Q: What is the target, and what is the binder?
A: The target is a nucleotidyltransferase family protein from a Sulfuricurvum species; the sequence shown may be one domain of it. Enzymes of this family transfer nucleotide groups onto other molecules.
Target sequence: MTKQDVLNYLSSHKEKFQKDFGINKIGLFGSFARDQATQYSDIDLVIEMNPKSLERRIAFKKQVESDLNRSSDVGYMSTLRSFIAKEVSKDIIYV
The binder is an antibody Fv, with a heavy chain (H:) and a light chain (L:). Its residues carry those prefixes, a residue without one belongs to the target, and numbering simply runs along each chain.
Starting design: VH: EVQLVESGGGLVQPGGSLRLSCAASGFTFGFYRMHWVRQAPGKGLEWVASIKLFFGNTYYADSVKGRFTISADTSKNTAYLQMNSLRAEDTAVYYCARDSRPGFFDSDRIGYWGQGTLVTVSS VL: DIQMTQSPSSLSASVGDRVTITCRASQSIFDFLAWYQQKPGKAPKLLIYSASNLQSGVPSRFSGSRSGTDFTLTISSLQPEDFATYYCQQYLGKRFTFGQGTKVEIK

The two are predicted to dock like this:
Amino acid sequence: MTKQDVLNYLSSHKEKFQKDFGINKIGLFGSFARDQATQYSDIDLVIEMNPKSLERRIAFKKQVESDLNRSSDVGYMSTLRSFIAKEVSKDIIYV
Amino acid sequence: EVQLVESGGGLVQPGGSLRLSCAASGFTFGFYRMHWVRQAPGKGLEWVASIKLFFGNTYYADSVKGRFTISADTSKNTAYLQMNSLRAEDTAVYYCARDSRPGFFDSDRIGYWGQGTLVTVSS
Amino acid sequence: DIQMTQSPSSLSASVGDRVTITCRASQSIFDFLAWYQQKPGKAPKLLIYSASNLQSGVPSRFSGSRSGTDFTLTISSLQPEDFATYYCQQYLGKRFTFGQGTKVEIK
């Protein structure tokens, strides 16, 4: 599974994710975004969801994991606005 | 091979201070969440503190908040627990632990534990 | 904090018995529930994660289940090496909590 495989999946499901989970924006980061993923790498995602919902975030996480057969780590974009997180934000690929 | 080795336990008087170390090896240190979990003699497990190494976020049990500080030195692959204002109820074996998987946001189950270091707080 | 109420605090059983240990969460934790085994003088060992998933290398006589906020660890046929203390643990949020533990003793 490559960076492009993940990006194609996310792009093709963007409307479904908005409808089902209220997700307005999705970014890929981490080893997949850097083209350094191994067969053991997690899919690292940042999302904008309005309103925030723990239930919907978990449901989204489970859907991605089922569809791609790979573990994921999903957090809110508001987490990336911390002082330390700004450097990570430069490498995010939005779909 | 993942290894976690605690050190720095010992005997200390109430009100004293002690610093525990957890030397980590066999994984990319900065991508994981690390924990301290303690166990008083004959008692159950109690979570003490966590650090998300990538972002530096820290979290504490209410019983230790304001007295204990979790930190890490990524250049030494070592996590620390600074324990101040120690009380008799802090007497326990302290385990260093790591999540099973790397993560930036969500917690995960604990997959790896050290052997523990004993802290005794007694007059 | 999310409280984990574990029962019983101890039990006595014979080799071959079916053993059931329960944990109740004070609020929904979805399936973010792990079970650990601990033998005297040793660090805990992960048995079950996500309420029902068996950790690699753990014997199939161990199983976990969930009904709402109630979680169960089952040992289908107790073996001599299973005499230990068992802990449930929630890992939903940023703050972990453990159940009080269940000591499984030889009858």

Q: What does the site look like, and how does the starting design sit on it?
A: The site combines a greasy groove with charged edges. Strand residues Asp44, Leu45, Val46 and Ser72 to Gly75 lie near the loop residues Phe29, Tyr40, Asp42, Ser71, Tyr76 and Leu80. One helix offers Leu54, Glu55, Arg57, Ile58, Lys61 and Lys62, and another stretch offers Phe83, Ile84 and Val88.

The heavy chain's third loop fills the middle. H:Phe104 and H:Phe105 rest against Phe29 and the strands, and their backbones hydrogen-bond to Asp73. H:Arg101 forms a salt bridge with Asp42 and a hydrogen bond to Ser71, while H:Asp106 pairs with Arg57. H:Phe54 and H:Phe55, in the second loop, reach Val88 and Leu80. On the light chain, L:Phe30 and L:Phe32 cover Ile58, and L:Asp31 pairs with Lys62.

Q: How far can these statements be trusted?
A: Every structure and every outcome here is computed, not measured, so "binding better" means only that a model predicts it. Each variant is compared with the parent, the best design so far.

Q: What happens with lysine in place of H:Gly103 and asparagine in place of H:Phe104?
A: This variant scores far below the parent, which stays as it is. In the parent, H:Gly103 makes only slight contact with Asp73, while H:Phe104 lies on Phe29 and Asp44. In the variant, neither new side chain has a position the model is sure of. Asparagine is small and polar, so the loss of an aromatic surface against Phe29 may be part of the cause, but the two edits come together and cannot be separated.

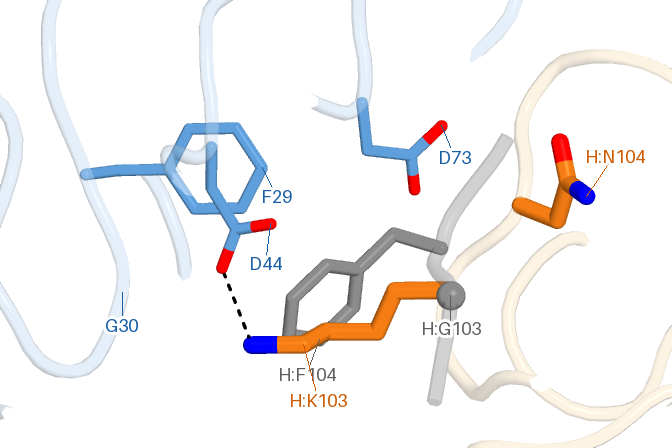
The edits H:Phe104 to asparagine and H:Gly103 to lysine near Phe29, Gly30, Asp44 and Asp73, with the old side chains gray, the new ones orange and the target blue. Here and below, any dashes link polar atoms that lie close in one sampled model; some don't hold up in repeat predictions, and the text doesn't count them.

Q: What happens with tyrosine in place of H:Phe54?
A: By the score it is neither superior nor inferior, and the parent is kept. H:Phe54 lies against Val88 at the edge of the site, and H:Tyr54 does the same. The likely reason is that tyrosine keeps the aromatic ring, which is what Val88 meets.

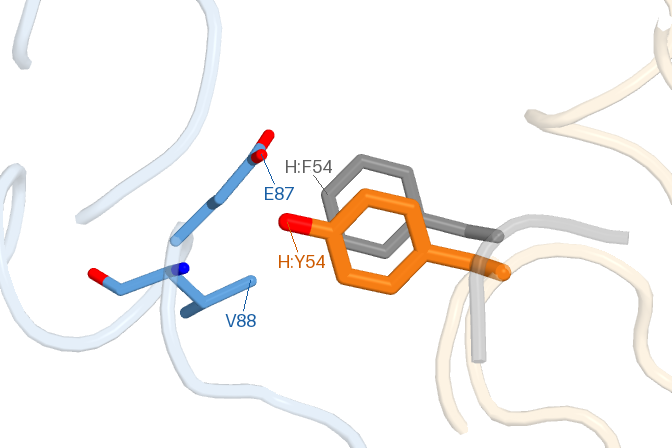
The edit H:Phe54 to tyrosine, close to Glu87 and Val88.

Q: What happens with leucine in place of H:Asp106?
A: The model computes this edit to be about neutral, so the parent does not change. H:Asp106 has a salt bridge with Arg57, but its negative charge also sits near that of Asp73. H:Leu106 gives up the salt bridge, rests on Lys61 instead, and keeps the backbone hydrogen bond to Asp73. The new packing and the relief from like charge may together offset the lost pairing.

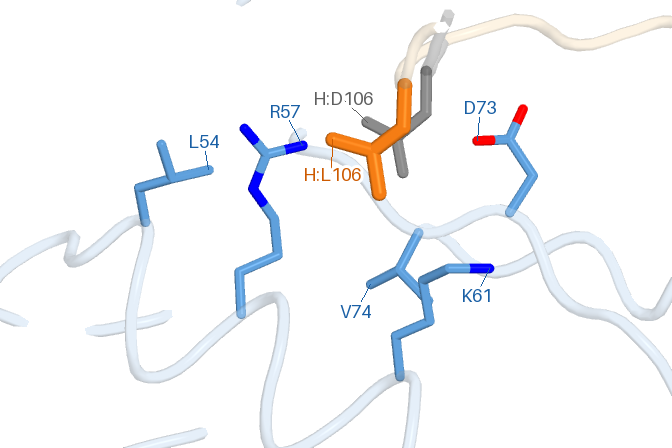
The edit H:Asp106 to leucine, among Leu54, Arg57, Lys61, Asp73 and Val74.

Q: What happens with threonine in place of L:Asp31?
A: It is predicted to bind worse, and the parent stands. L:Asp31 forms a salt bridge with Lys62, on the target's helix. Threonine carries no charge to offer that lysine, and the model does not settle where its side chain goes. The missing charge pair is the simplest explanation.

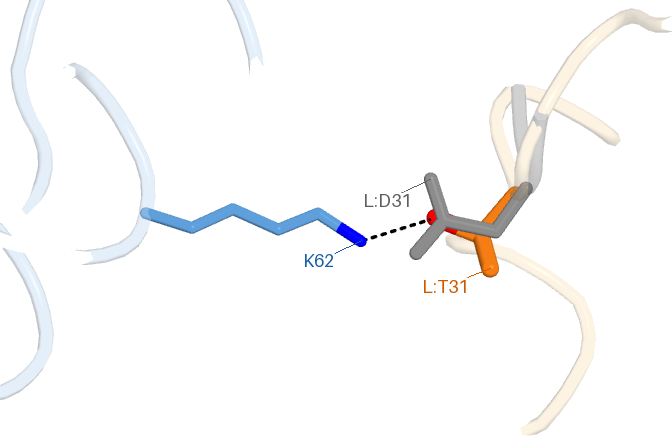
The edit L:Asp31 to threonine, beside Lys62.

Q: What happens with tyrosine in place of both H:Phe54 and H:Gly103?
A: This variant is much less likely to bind, by the model, and is set aside. The model places neither tyrosine with confidence, so even the contact with Val88 is no longer secure. Tyrosine at H:54 alone leaves the score level, which points suspicion at H:Tyr103 or at the pairing. A bulky ring where glycine had been may disturb the loop, though the contacts do not prove it.

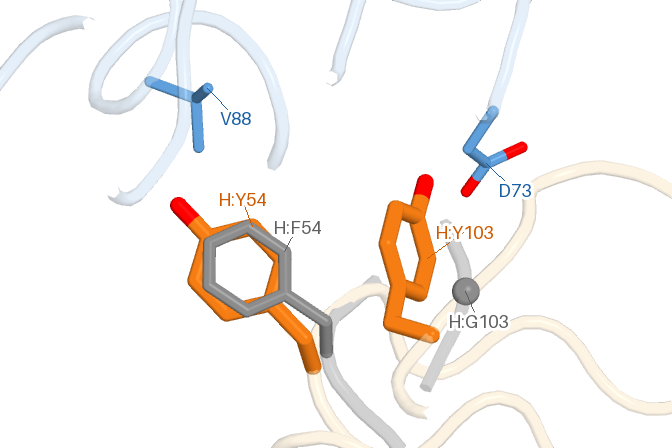
The edits H:Phe54 to tyrosine and H:Gly103 to tyrosine near Asp73 and Val88, with the variant laid onto the earlier design's pose.

Q: What happens with alanine in place of H:Asp106?
A: The edit is computed to be unfavorable, and the parent keeps its aspartate. The salt bridge with Arg57 goes, and H:Ala106 has no confidently placed contact of its own. Leucine at this position also loses that salt bridge yet holds level, so the difference probably lies in size: alanine is too small to replace the lost pairing with packing.

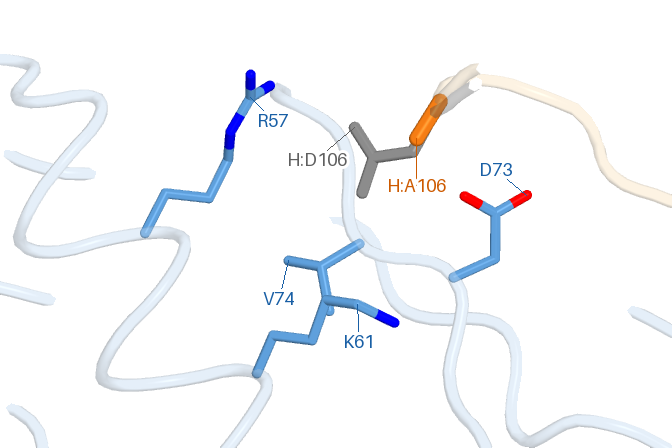
The edit H:Asp106 to alanine, among Arg57, Lys61, Asp73 and Val74.

Q: What happens with arginine in place of H:Gly103?
A: This variant scores far above the parent and becomes the new parent. Where glycine made only slight contact with Asp73, H:Arg103 forms a salt bridge with Asp42, hydrogen-bonds to Ser71 and to the backbone of Ser72, and lies against Asp73. H:Asp106 also gains a salt bridge with Lys61. One drawback is that the new positive charge sits near that of Lys61. A long, positively charged side chain plausibly suits this acidic, polar patch, and here the edit stands alone.

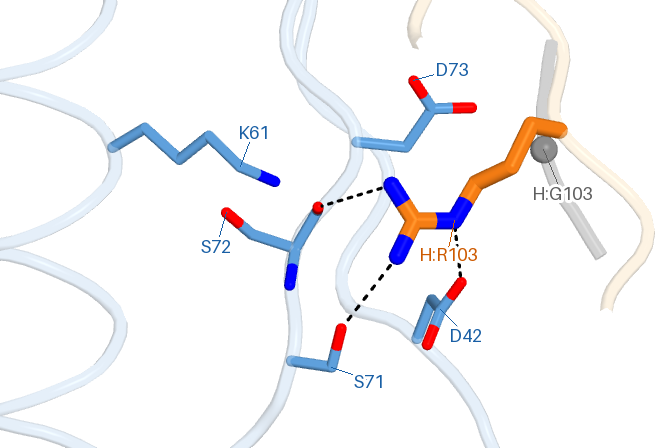
The edit H:Gly103 to arginine, among Asp42, Lys61, Ser71, Ser72 and Asp73.

Q: With H:Arg103 now in the parent, what happens with tyrosine in place of both L:Phe30 and L:Phe32?
A: The score hardly moves, and the parent keeps both phenylalanines. L:Tyr30 still covers Ile58 but loses its contact with Glu55, and L:Tyr32 touches Ile58 and Lys61 only lightly. Across the interface, H:Arg103 loses its hydrogen bond to Ser71. Both replacements remain aromatic, which may be why the pair is tolerated.

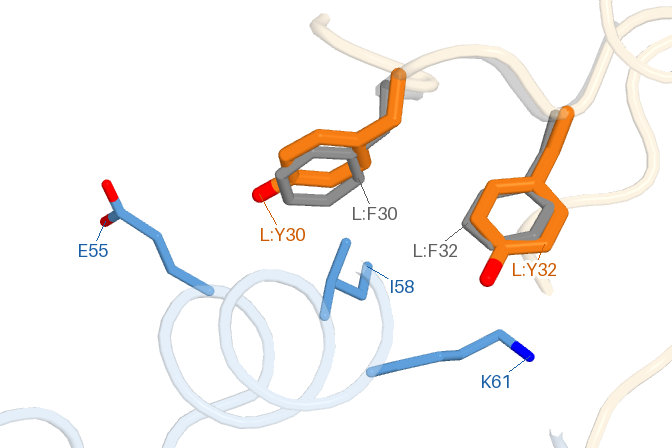
The edits L:Phe30 to tyrosine and L:Phe32 to tyrosine, near Glu55, Ile58 and Lys61.

Q: What happens with tyrosine in place of H:Phe54 in this parent?
A: The two designs are equally likely to bind, by the model, and the parent is unchanged. H:Phe54 now has only light contact with Ile84 and Val88, whereas H:Tyr54 settles more fully on Val88. That extra contact brings no predicted gain. As before, one aromatic ring seems to serve about as well as the other.

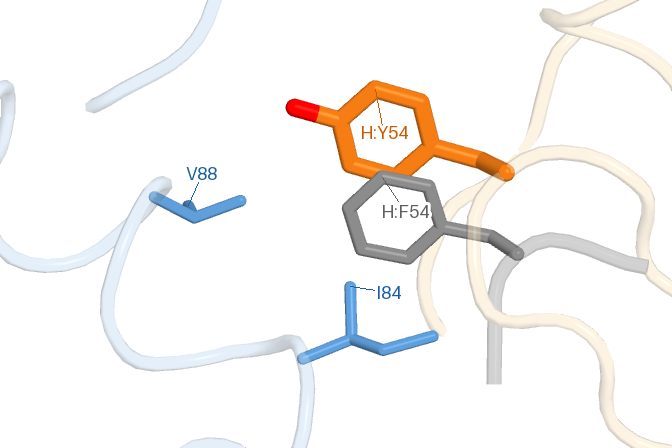
The edit H:Phe54 to tyrosine, close to Ile84 and Val88.

Q: What happens with glycine in place of H:Arg101?
A: It is inferior by the score, and by a wide margin, so the arginine remains. H:Arg101 pairs with Asp42 and hydrogen-bonds to Ser71; glycine has no side chain to do either and is left with a faint contact to Asp42. H:Arg103 loses its own hydrogen bond to Ser71 as well. The loss of a positive charge facing Asp42 is the likely cause, and the neighboring arginine evidently does not make up for it.

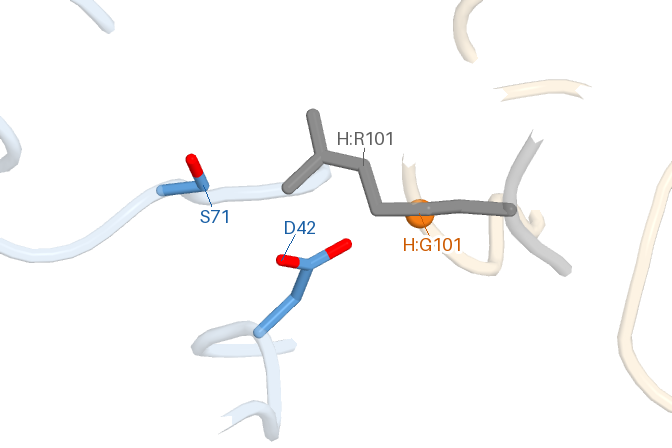
The edit H:Arg101 to glycine, beside Asp42 and Ser71.

Q: What happens with arginine in place of H:Asp106?
A: The variant is predicted to bind much worse, and it is not carried forward. H:Asp106 has salt bridges with both Arg57 and Lys61, plus a backbone hydrogen bond to Asp73. All of these disappear, and H:Arg106 is left with its positive charge close to that of Arg57. Repulsion between like charges is a reasonable explanation.

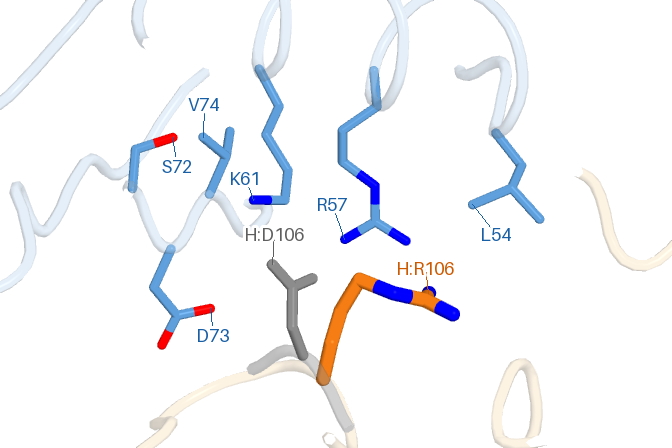
The edit H:Asp106 to arginine, among Leu54, Arg57, Lys61, Ser72, Asp73 and Val74.

Q: What happens with arginine in place of H:Leu53?
A: This edit is computed to be favorable, and the parent now carries H:Arg53 along with H:Arg103. Neither the old leucine nor the new arginine has a steady contact with the target. The only listed change is at H:Phe105, which gains contact with Tyr76 and loses it with Thr79. That shift is small, and the contacts do not really explain the gain.

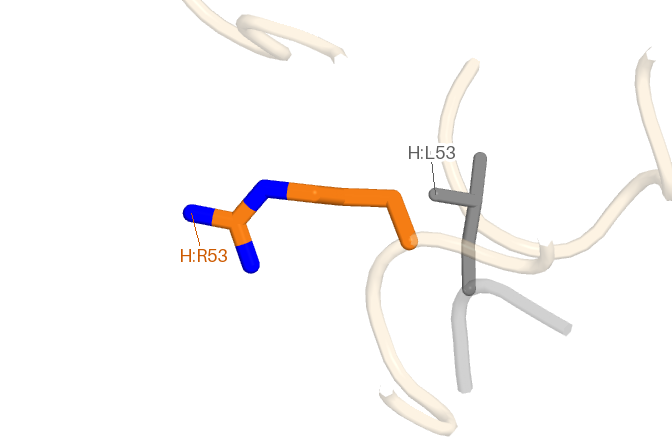
The edit H:Leu53 to arginine, with no target residue close enough to be drawn.

Q: What happens with histidine in place of H:Phe105?
A: This variant falls far below the parent in score, and the phenylalanine stays. H:Phe105 sits in the groove formed by Phe29, Asp73, Val74, Gly75, Tyr76 and Leu80. Histidine keeps the backbone hydrogen bond to Asp73 and several of those neighbors but loses Phe29 and Tyr76. Its ring is smaller and more polar, which probably fits a greasy groove less well.

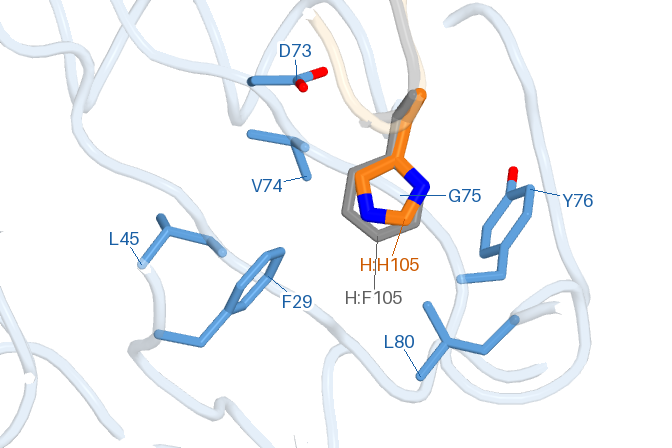
The edit H:Phe105 to histidine, among Phe29, Leu45, Asp73, Val74, Gly75, Tyr76 and Leu80.

Q: What happens with methionine in place of H:Phe54 and arginine in place of L:Phe30?
A: The pair is much less likely to bind, by the model, and the parent is retained. The whole binder is placed differently on the target: H:Met54 now meets Leu80, and L:Arg30 lies against Thr38 instead of Leu54, Glu55 and Ile58. Because the pose itself changes, the contacts cannot be compared one for one. Nor can the loss be assigned to either edit.

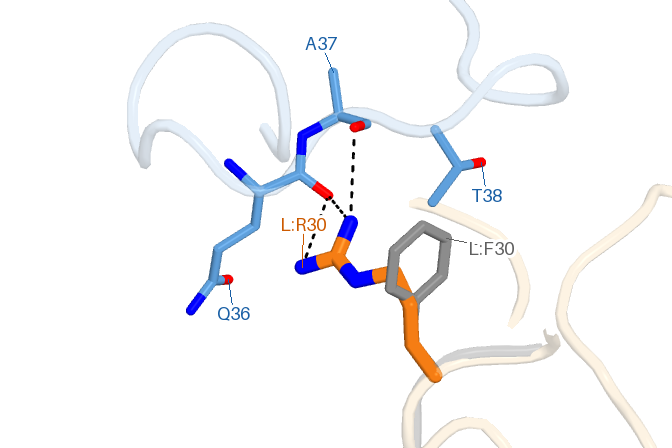
The edit L:Phe30 to arginine near Gln36, Ala37 and Thr38, with the old binder laid onto the new pose.

Q: What happens with asparagine in place of H:Gly56 and leucine in place of H:Asp106?
A: The variant is superior by the score, and both edits enter the parent. H:Gly56 had a backbone hydrogen bond to Arg81, which H:Asn56 replaces with a light touch. H:Leu106 trades salt bridges with Arg57 and Lys61 for packing on Lys61, and keeps its backbone hydrogen bond to Asp73.

Nearby, H:Arg101 gains a hydrogen bond to the backbone of Tyr40 and rests on Ser71, though it loses its hydrogen bond there. H:Arg103 loses its bond to the backbone of Ser72, and H:Phe104 its contact with Asp44. With gains and losses this mixed, the contacts do not explain the improvement. Leucine alone was neutral in an earlier parent, so neither edit can claim the credit.

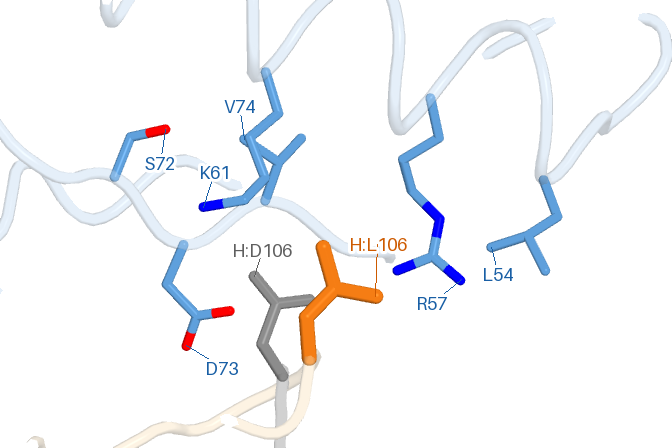
The edit H:Asp106 to leucine, among Leu54, Arg57, Lys61, Ser72, Asp73 and Val74.

Q: Which design is the best overall?
A: It is this last one, which carries H:Arg53, H:Asn56, H:Arg103 and H:Leu106. It scores far above the starting design, and the model is confident of its interface, although whether it really binds is unknown.
Final design: VH: EVQLVESGGGLVQPGGSLRLSCAASGFTFGFYRMHWVRQAPGKGLEWVASIKRFFNNTYYADSVKGRFTISADTSKNTAYLQMNSLRAEDTAVYYCARDSRPRFFLSDRIGYWGQGTLVTVSS VL: DIQMTQSPSSLSASVGDRVTITCRASQSIFDFLAWYQQKPGKAPKLLIYSASNLQSGVPSRFSGSRSGTDFTLTISSLQPEDFATYYCQQYLGKRFTFGQGTKVEIK

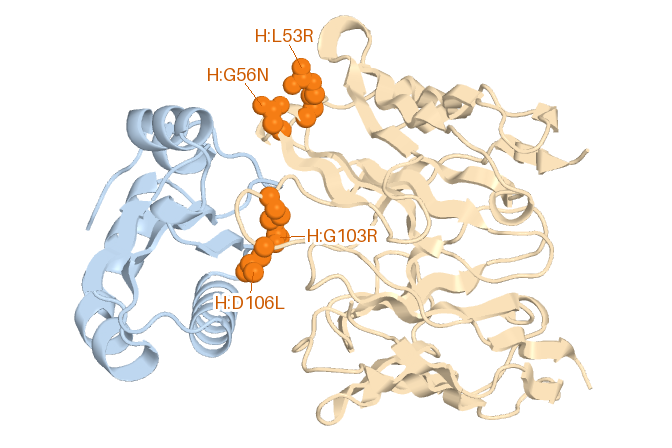
The whole final complex, with the target pale blue, the binder pale orange and the side chains that differ from the start shown as orange spheres.

Q: What does this target want from a binder?
A: The predictions favor an aromatic center flanked by well-placed charges. H:105 calls for phenylalanine, deep among Phe29, Val46, Val74, Tyr76 and Leu80; histidine there is costly. H:Phe104 lies on Phe29, Ile84 and Val88, and a greasy ring looks right, though its only replacement, asparagine, came with a second edit.

Facing Asp42 and Ser71, the predictions favor arginine at both H:101 and H:103. Glycine is a poor choice at either. Lysine and tyrosine at H:103 appeared only in failing pairs, so the case against them is less certain.

At H:106, leucine or aspartate is acceptable, alanine seems too small, and arginine brings a positive charge toward Arg57. On the light chain, a negative charge at L:31 suits Lys62, while aromatic rings at L:30 and L:32 suit Ile58. Arginine at L:30 is doubtful, having been seen only beside H:Met54 in a shifted pose.

H:54 accepts phenylalanine or tyrosine equally. Arginine at H:53 is favored for reasons the contacts do not show, and the value of asparagine at H:56 remains unsettled. Above all, the predictions advise against placing positive charge beside Arg57 or giving up the aromatic fit in the central groove.